User: What surface does this minibinder cover on its target, bacterial dihydrofolate reductase?

Target: MIILVAAVAKNNVIGKENDLPWYLPEDLKRFKRLTTGKTVLMGRKTYDSIIRRLGKPLPNRKNVVVTRDANFKAPEGVEIYHSLDAALAKYGNEHLFVIGGGEIYRQTIDRADKLEITHVDQQIDGDAFFPEIDEKKWKKTEEEPHEGYTFVTYERN

Starting binder: NRPLTKREFLIVYQAELIEDDRKNFRNLARQLKEAVRNGSSKEEIMEILREMRVTRRSIRASVKKIKKLVKQ

Computed backbone of the complex, before any changes:
Amino acid sequence: MIILVAAVAKNNVIGKENDLPWYLPEDLKRFKRLTTGKTVLMGRKTYDSIIRRLGKPLPNRKNVVVTRDANFKAPEGVEIYHSLDAALAKYGNEHLFVIGGGEIYRQTIDRADKLEITHVDQQIDGDAFFPEIDEKKWKKTEEEPHEGYTFVTYERN
Amino acid sequence: NRPLTKREFLIVYQAELIEDDRKNFRNLARQLKEAVRNGSSKEEIMEILREMRVTRRSIRASVKKIKKLVKQ
């Protein structure tokens, strides 16, 4: 099962220059609850952002980084793949959480079984985007509103 | 109670990650005992030890990050 997890502004922005344009404590708690003990898959830029913010890879999760950089190095316990297809072949039959960035989301959304989206009620300037969620392919199955954002679960039609 | 600043939230969040890592380390120690008692392979035991090492490093990284956030 492939699950995309993202926080998305009204204008589909997910980030700007390796930084999140908002601070959502309940979204961080939800992210940790969803992904702890599981496998998370990300691109190089998302990995670097996590290191900058936390000082370490995501703890208590199998961190999988996809990059074409043959010289990329990561701490012990982080898995490196140079092909998205190779990573999906290895981990795609588990509960695999795709956590960004925009390029990885674009390449995986058509293969995903579920989207766990935080819809942020703001339009924000940014340079990384989440792909369009096609309402013909995806239906909302759960909604949890909060002040200024909503957690939405999408499943395939 | 008052809302935390972003810096204060990040410090508390790192402390929570430390709590989770300590729990994970205890679970790994339990798994190690079971693996030994059940005659598990060397490879399985070494994998548990690797996970324990990674968890210990994660705790140290959280402490370092907290120190950096405090000094800002």
């Amino acid at each position: 099962m492939i699950i995309l997890v993202a926080a998305v502004a009204k204008n589909n922005v997910i980030g700007k220059e390796n930084d999140l344009p908002w601070y959502l404590p309940e979204d961080l708690k939800r992210f940790k609850r969803l992904t702890t003990g599981k496998t998370v898959l990300m691109g190089r830029k998302t990995y670097d952002s996590i290191i900058r913010r936390l000082g370490k890879p995501l703890p208590n999760r199998k961190n999988v980084v996809v990059t074409r950089d043959a010289n990329f190095k990561a701490p012990e316990g982080v898995e490196i793949y140079h092909s998205l297809d190779a990573a999906l072949a290895k981990y795609g039959n588990e509960h695999l959480f795709v956590i960004g960035g925009g390029e990885i989301y674009r390449q995986t959304i058509d293969r995903a079984d579920k989207l766990e989206i935080t819809h942020v009620d703001q339009q924000i300037d940014g340079d990384a985007f989440f792909p369009e969620i096609d309402e013909k392919k995806w239906k909302k199955t759960e909604e949890e509103p909060h002040e200024g954002y909503t957690f939405v679960t999408y499943e395939r039609n | 109670n008052r809302p935390l600043t972003k810096r204060e939230f990040l410090i508390v969040y790192q402390a929570e990650l430390i709590e989770d890592d300590r729990k994970n380390f205890r679970n790994l120690a339990r798994q190690l005992k079971e693996a030994v008692r059940n005659g598990s392979s060397k490879e399985e035991i070494m994998e548990i030890l690797r996970e324990m090492r990674v968890t210990r490093r994660s705790i140290r990284a959280s402490v370092k990050k907290i120190k950096k956030l405090v000094k800002q």

Advisor: Two helices of the 72-residue binder cover a mixed surface. The target offers a hydrophobic patch at Y23, P25, L28 and L54, positive charges at K32 and K56, a loop carrying P59 and N60, and an acidic E76 on another loop. All structures and binding effects here are computed predictions, not measurements.

User: I'm curious whether T5→I/L10→W/R50→K leaves the target bound more firmly than the starting design does.

Advisor: Yes, more firmly, by prediction. Binder L10 has no stable contact, whereas W10 rests against target L28 and R53. Binder position 5 loses a faint contact with target Y23, and K50 lies against target E76 as the arginine does. The large indole plausibly reaches surface that leucine cannot, though no mutation is tested alone. All three carry forward into the template, the best design so far, on which each new variant is built.

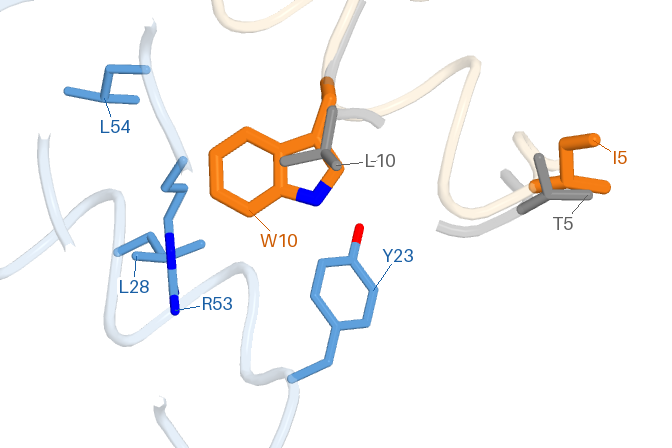
L10→W and T5→I near target Y23, L28, R53 and L54, with old side chains gray, new ones orange and target residues blue. Here and below, any dashes link polar atoms that lie close in one sampled model; the text follows the consensus of the predictions, so the two can differ.

User: Could S58→V boost the binder's affinity for the target?

Advisor: No, it is predicted to reduce binding sharply. Binder S58, on helix 2, hydrogen-bonds to target K56 through both side chain and backbone, and the valine variant has no reliable placement on the target. Losing the hydroxyl, adding a branched group beside the lysine, or both may be responsible.

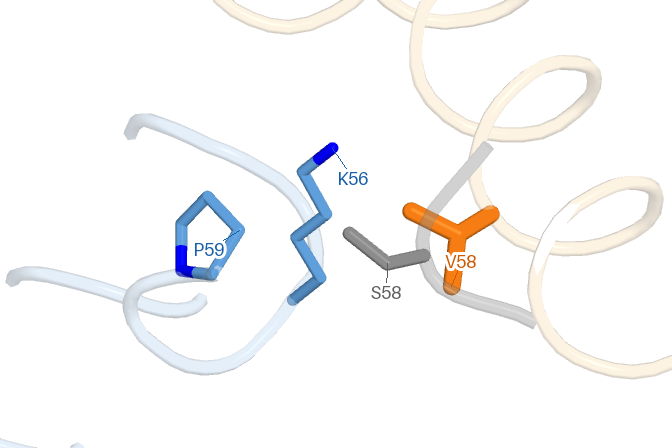
S58→V beside target K56 and P59.

User: Could D20→E cost the binder some of its grip?

Advisor: No, the predicted grip stays about as before. Binder D20, on helix 1, forms a salt bridge with target K32. Glutamate keeps that bridge and also leans against the lysine, so the site seems to accept either length of acid. With no clear gain, the template keeps D20.

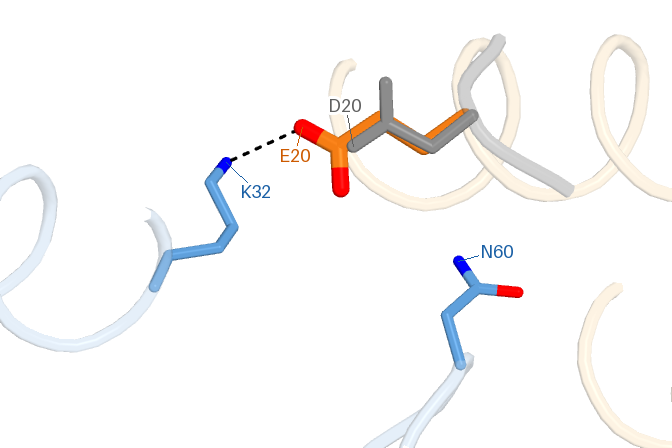
D20→E with target K32 and N60.

User: What is the expected binding outcome of Y13→M?

Advisor: Greatly diminished binding is expected. Binder Y13, on helix 1, sits against target L54, and with methionine no dependable complex emerges. Methionine is hydrophobic too, which suggests that a flexible nonpolar chain cannot replace tyrosine's flat ring and hydroxyl.

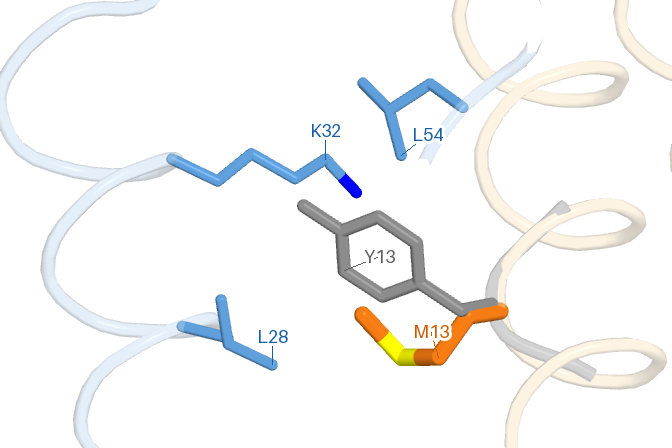
Y13→M laid onto the template's pose, with target L28, K32 and L54.

User: What happens to binding when the binder carries D21→W?

Advisor: Predicted binding deteriorates severely. Binder D21, on helix 1, pairs with the charge of target K56 and hydrogen-bonds to target N60. The variant's position on the target is uncertain, but a bulky, uncharged indole is probably a poor match for this polar loop.

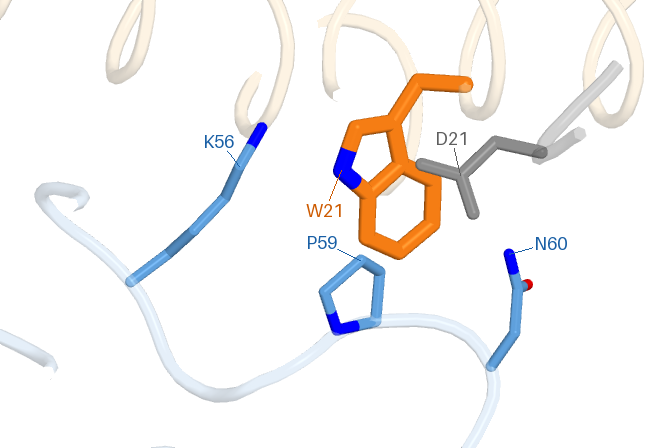
D21→W near target K56, P59 and N60.

User: How does the E16→Y/K50→Y/S58→E variant stack up against the template?

Advisor: Far behind it in predicted binding. In the template, binder E16 grazes target K32, binder K50 meets target E76, and binder S58 hydrogen-bonds to target K56. The variant has no convincing bound arrangement. Replacing S58 is a suspect, given the valine result, but either tyrosine could contribute.

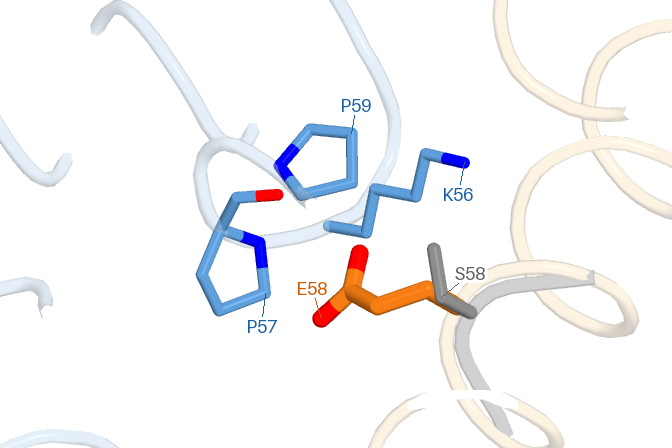
S58→E laid onto the template's pose, with target K56, P57 and P59.

User: Does V54→T leave the target bound more firmly than the template does?

Advisor: No, less firmly in the prediction. Binder V54, on helix 2, presses against target E76, while threonine only brushes it. The two side chains have nearly the same shape, so trading a methyl for a hydroxyl apparently weakens the packing. Even a glutamate has nonpolar carbons that a neighbor can cover.

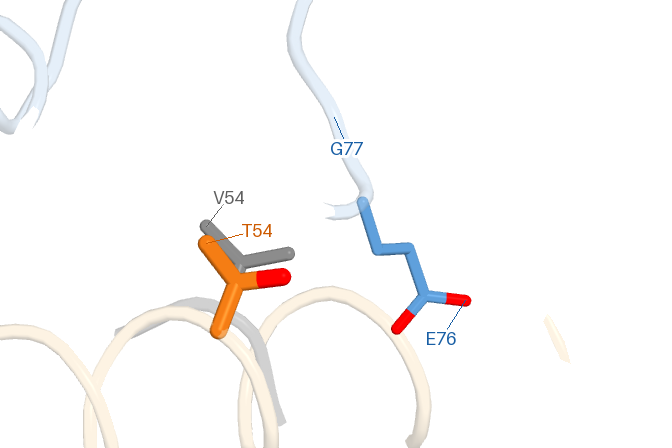
V54→T beside target E76 and G77.

User: Could D20→H boost affinity?

Advisor: No, a large reduction is predicted, and the binder is no longer placed with any certainty. Histidine cannot supply the negative charge that binder D20 offers target K32. Since glutamate is tolerated, charge seems to matter in this template, although the ring's shape may also interfere.

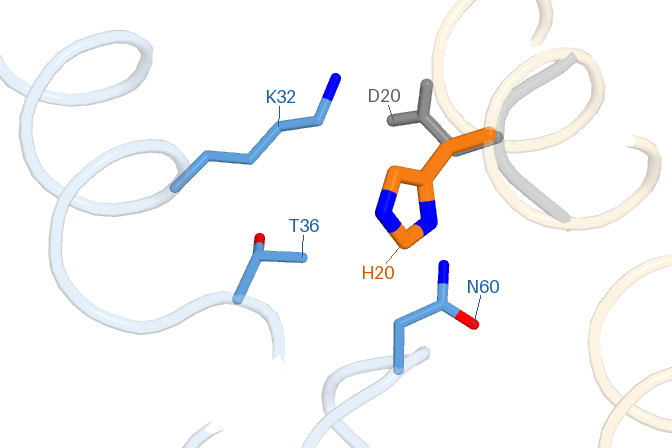
D20→H laid onto the template's pose, with target K32, T36 and N60.

User: Could W10→E/Q14→R/S58→Y cost the binder some grip?

Advisor: Yes, the modelled grip loosens greatly. The mutations remove the binder's indole from target L28 and R53, replace the glutamine that hydrogen-bonds to the backbone of target L54, and put a large ring where serine meets target K56. No trustworthy complex results, and the three effects cannot be separated.

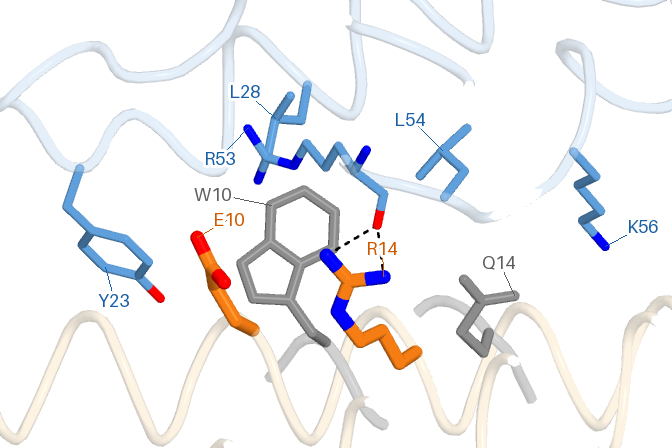
Q14→R and W10→E with target Y23, L28, R53, L54 and K56.

User: What binding outcome is expected from F9→S?

Advisor: Diminished binding is expected. Binder F9, on helix 1, spans target Y23, P25 and L28, while serine reaches only Y23. Binder Y13 picks up a contact with target L28, but that apparently fails to make up for the phenyl ring's coverage of the hydrophobic patch.

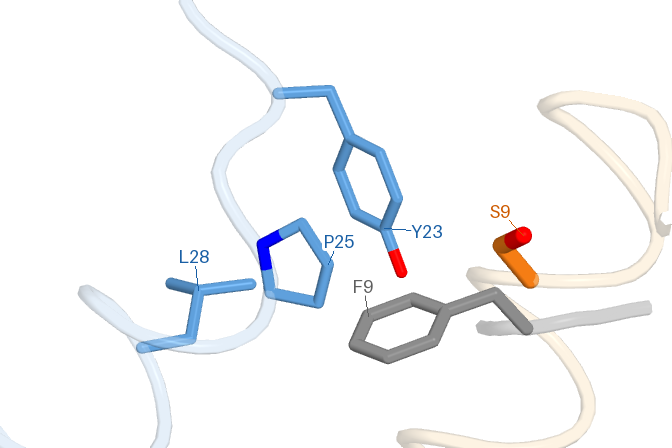
F9→S facing target Y23, P25 and L28.

User: What happens to binding with A61→L?

Advisor: Predicted binding improves, and L61 joins the template. This helix 2 position lies against target K56 both before and after, so the contacts alone do not explain the gain. Leucine may cover more of the lysine's long hydrocarbon stem than alanine's single methyl can.

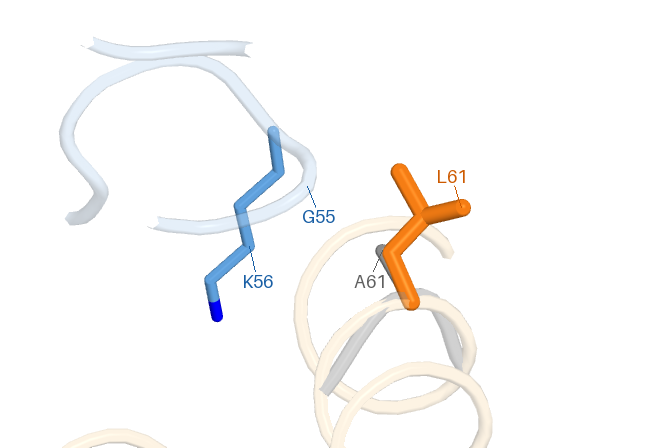
A61→L beside target G55 and K56.

User: How does L17→D stack up against this template?

Advisor: Ahead of it in predicted binding, so D17 carries forward. Binder L17, on helix 1, touches target P59. Aspartate keeps that contact, lies against target K56, and forms salt bridges with both target K32 and K56. An acid between two lysines plausibly suits the site better than a hydrocarbon.

The surrounding network also shifts. Binder Y13 gains contact with target K32, and binder Q14 gains a hydrogen bond to target K56. Meanwhile, binder D20 and D21 lose their salt bridges, and binder S58 loses its backbone hydrogen bond. D17 appears to take over the charge pairing of two neighbors.

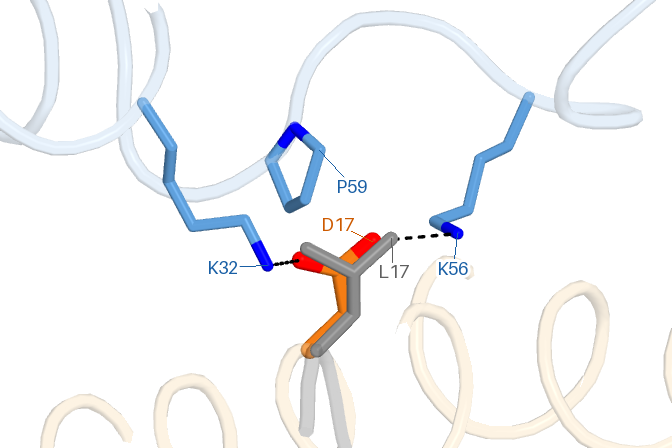
L17→D among target K32, K56 and P59.

User: I'm curious whether K50→S leaves the target bound more firmly.

Advisor: No, about as firmly, by prediction. Binder K50, on helix 2, rests against target E76, and serine hydrogen-bonds to it instead. One interaction seems to substitute for the other, suggesting that positive charge is dispensable here. The template keeps K50.

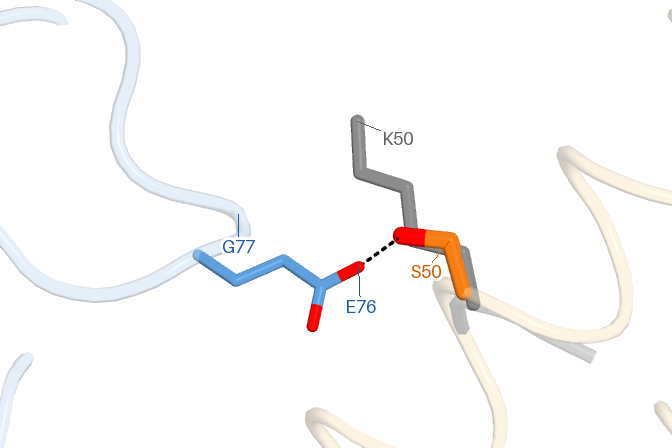
K50→S near target E76 and G77.

User: Could Q14→H/D17→F/N24→H strengthen binding?

Advisor: No, computed binding falls steeply, with no well-defined complex. In the template, binder Q14 hydrogen-bonds to target L54 and K56, binder D17 bridges the two target lysines, and binder N24 hydrogen-bonds to target N60. Three rings probably disrupt this polar network, though their individual shares are unknown.

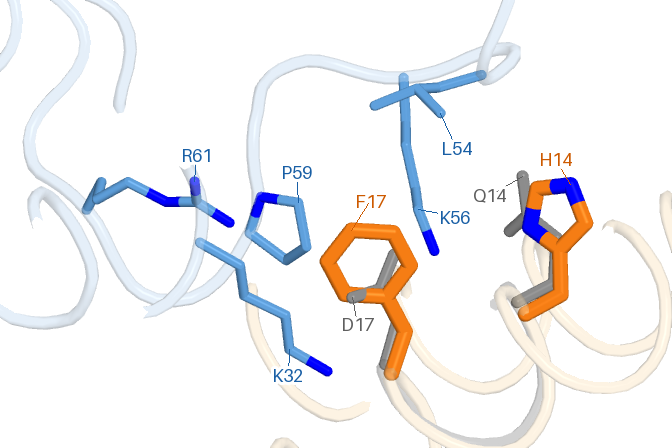
D17→F and Q14→H with target K32, L54, K56, P59 and R61.

User: Could Y13→N/R53→E/V54→Y cost the binder some of its hold?

Advisor: Yes, the predicted hold is far looser. Binder N13 still touches target L28 and hydrogen-bonds to target K32, but lacks tyrosine's contact with target L54. Reversing the charge of binder R53 removes its salt bridge to target E76, while binder Y54 lies against target E76 and G77. Binder W10 also loses target L28, and binder K50 loses target E76. Charge repulsion and reduced hydrophobic coverage are both plausible causes.

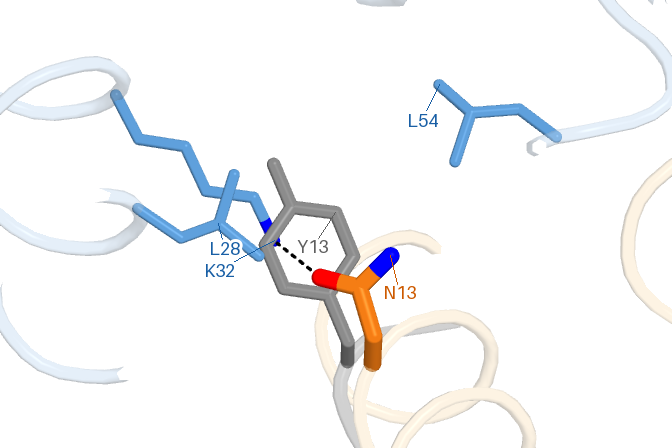
Y13→N with target L28, K32 and L54.

User: What is the expected outcome of Y13→F/S62→A/K65→M?

Advisor: Much weaker binding is expected, and the bound arrangement is unresolved. The binder loses the hydroxyl of Y13, a residue lying against target L28, K32 and L54, and that of S62, which hydrogen-bonds to target K56. Binder K65, next to target L54, loses its charge. These modest-looking changes may remove important polar groups, but none can be singled out.

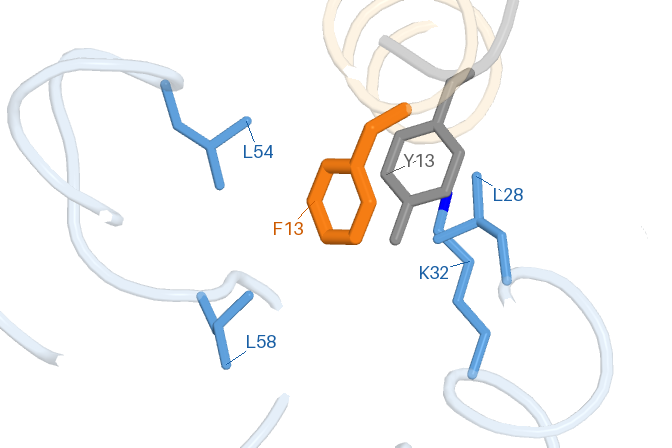
Y13→F laid onto the template's pose, with target L28, K32, L54 and L58.

User: What happens when the binder carries K6→S/N24→L/V54→L?

Advisor: Modelled binding deteriorates. Binder position 6 loses contact with target Y23, binder L24 touches target N60 without asparagine's hydrogen bond, and binder position 54 stays against target E76. Elsewhere, binder I5 and W10 reach target Y23 as binder F9 leaves it, I5 also meets target P25, and binder D21 loses its hydrogen bond to target N60. Losing those bonds to N60 may outweigh the new packing, though this variant does not isolate the cause.

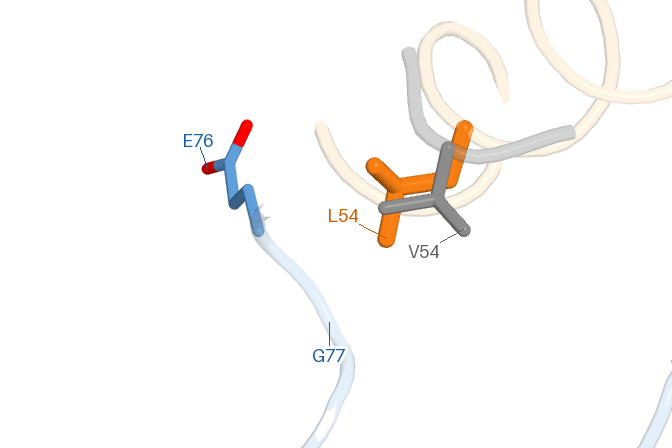
Binder V54→L beside target E76 and G77.

User: How does S62→M compare with the template on binding?

Advisor: Far behind it in the prediction, with no credible docked position. Binder S62, on helix 2, hydrogen-bonds to target K56. Methionine removes the hydroxyl and may crowd a lysine already surrounded by binder side chains.

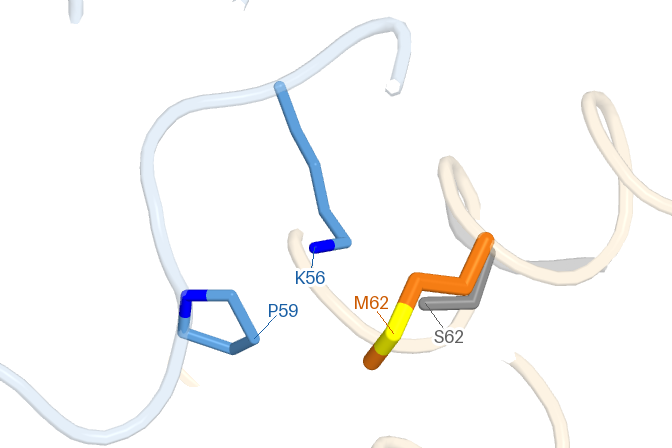
S62→M near target K56 and P59.

User: Does L61→I leave the target bound more firmly?

Advisor: No, much less firmly, by prediction. Binder I61 keeps leucine's contact with target K56 and adds target G55, while binder S58 regains hydrogen bonds to K56. However, binder Q14 loses its hydrogen bond to that lysine, binder D17 no longer packs against it, and binder K6 leaves target Y23. Branching closer to the backbone may shift the fit, although the contacts do not fully explain so large a drop.

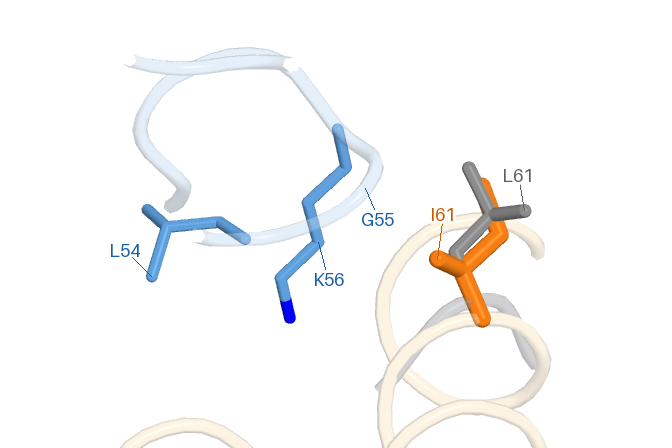
L61→I with target L54, G55 and K56.

User: Which design comes out best overall?

Advisor: The template carrying T5→I/L10→W/L17→D/R50→K/A61→L, which is predicted to bind far better than the starting design and has a confidently modelled interface.

Final binder: NRPLIKREFWIVYQAEDIEDDRKNFRNLARQLKEAVRNGSSKEEIMEILKEMRVTRRSIRLSVKKIKKLVKQ

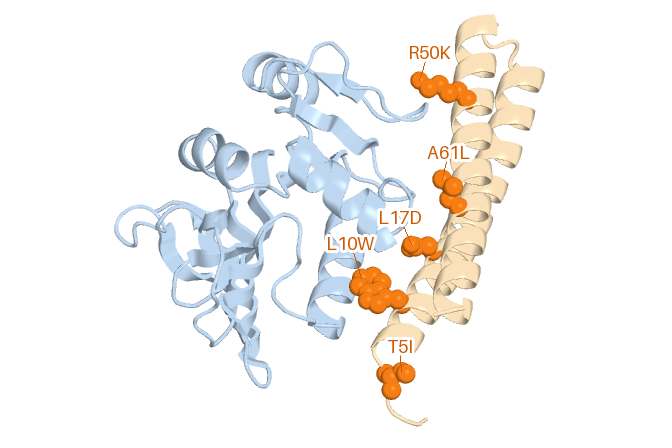
The whole final complex, with the target pale blue, the binder pale orange and the side chains that differ from the start as orange spheres.

User: What does this target want from a binder?

Advisor: The predictions favor aromatic side chains over the target's hydrophobic patch at Y23, P25, L28 and L54. Binder F9 and Y13 are each supported by a single-mutation variant, while the case for W10 comes only from combined changes.

They also favor a close polar fit around the target's lysines. Binder D17 pairs with target K32 and K56, binder Q14 and S62 hydrogen-bond to K56, and binder L61 packs against it. Nearby, binder D21 and N24 hydrogen-bond to target N60. At target E76, the favored design has positive R53 and nonpolar V54, while its position 50 accepts lysine or serine.

On the binder, the predictions argue against giving up the rings at 9 and 13, enlarging the serines at 58 and 62, or replacing the acids at 20 and 21 with rings, although those acids are tested only before D17 is present. They also caution against assuming that similar side chains are interchangeable: glutamate is tolerated at 20, but threonine at 54 weakens predicted binding, and isoleucine at 61 weakens it greatly.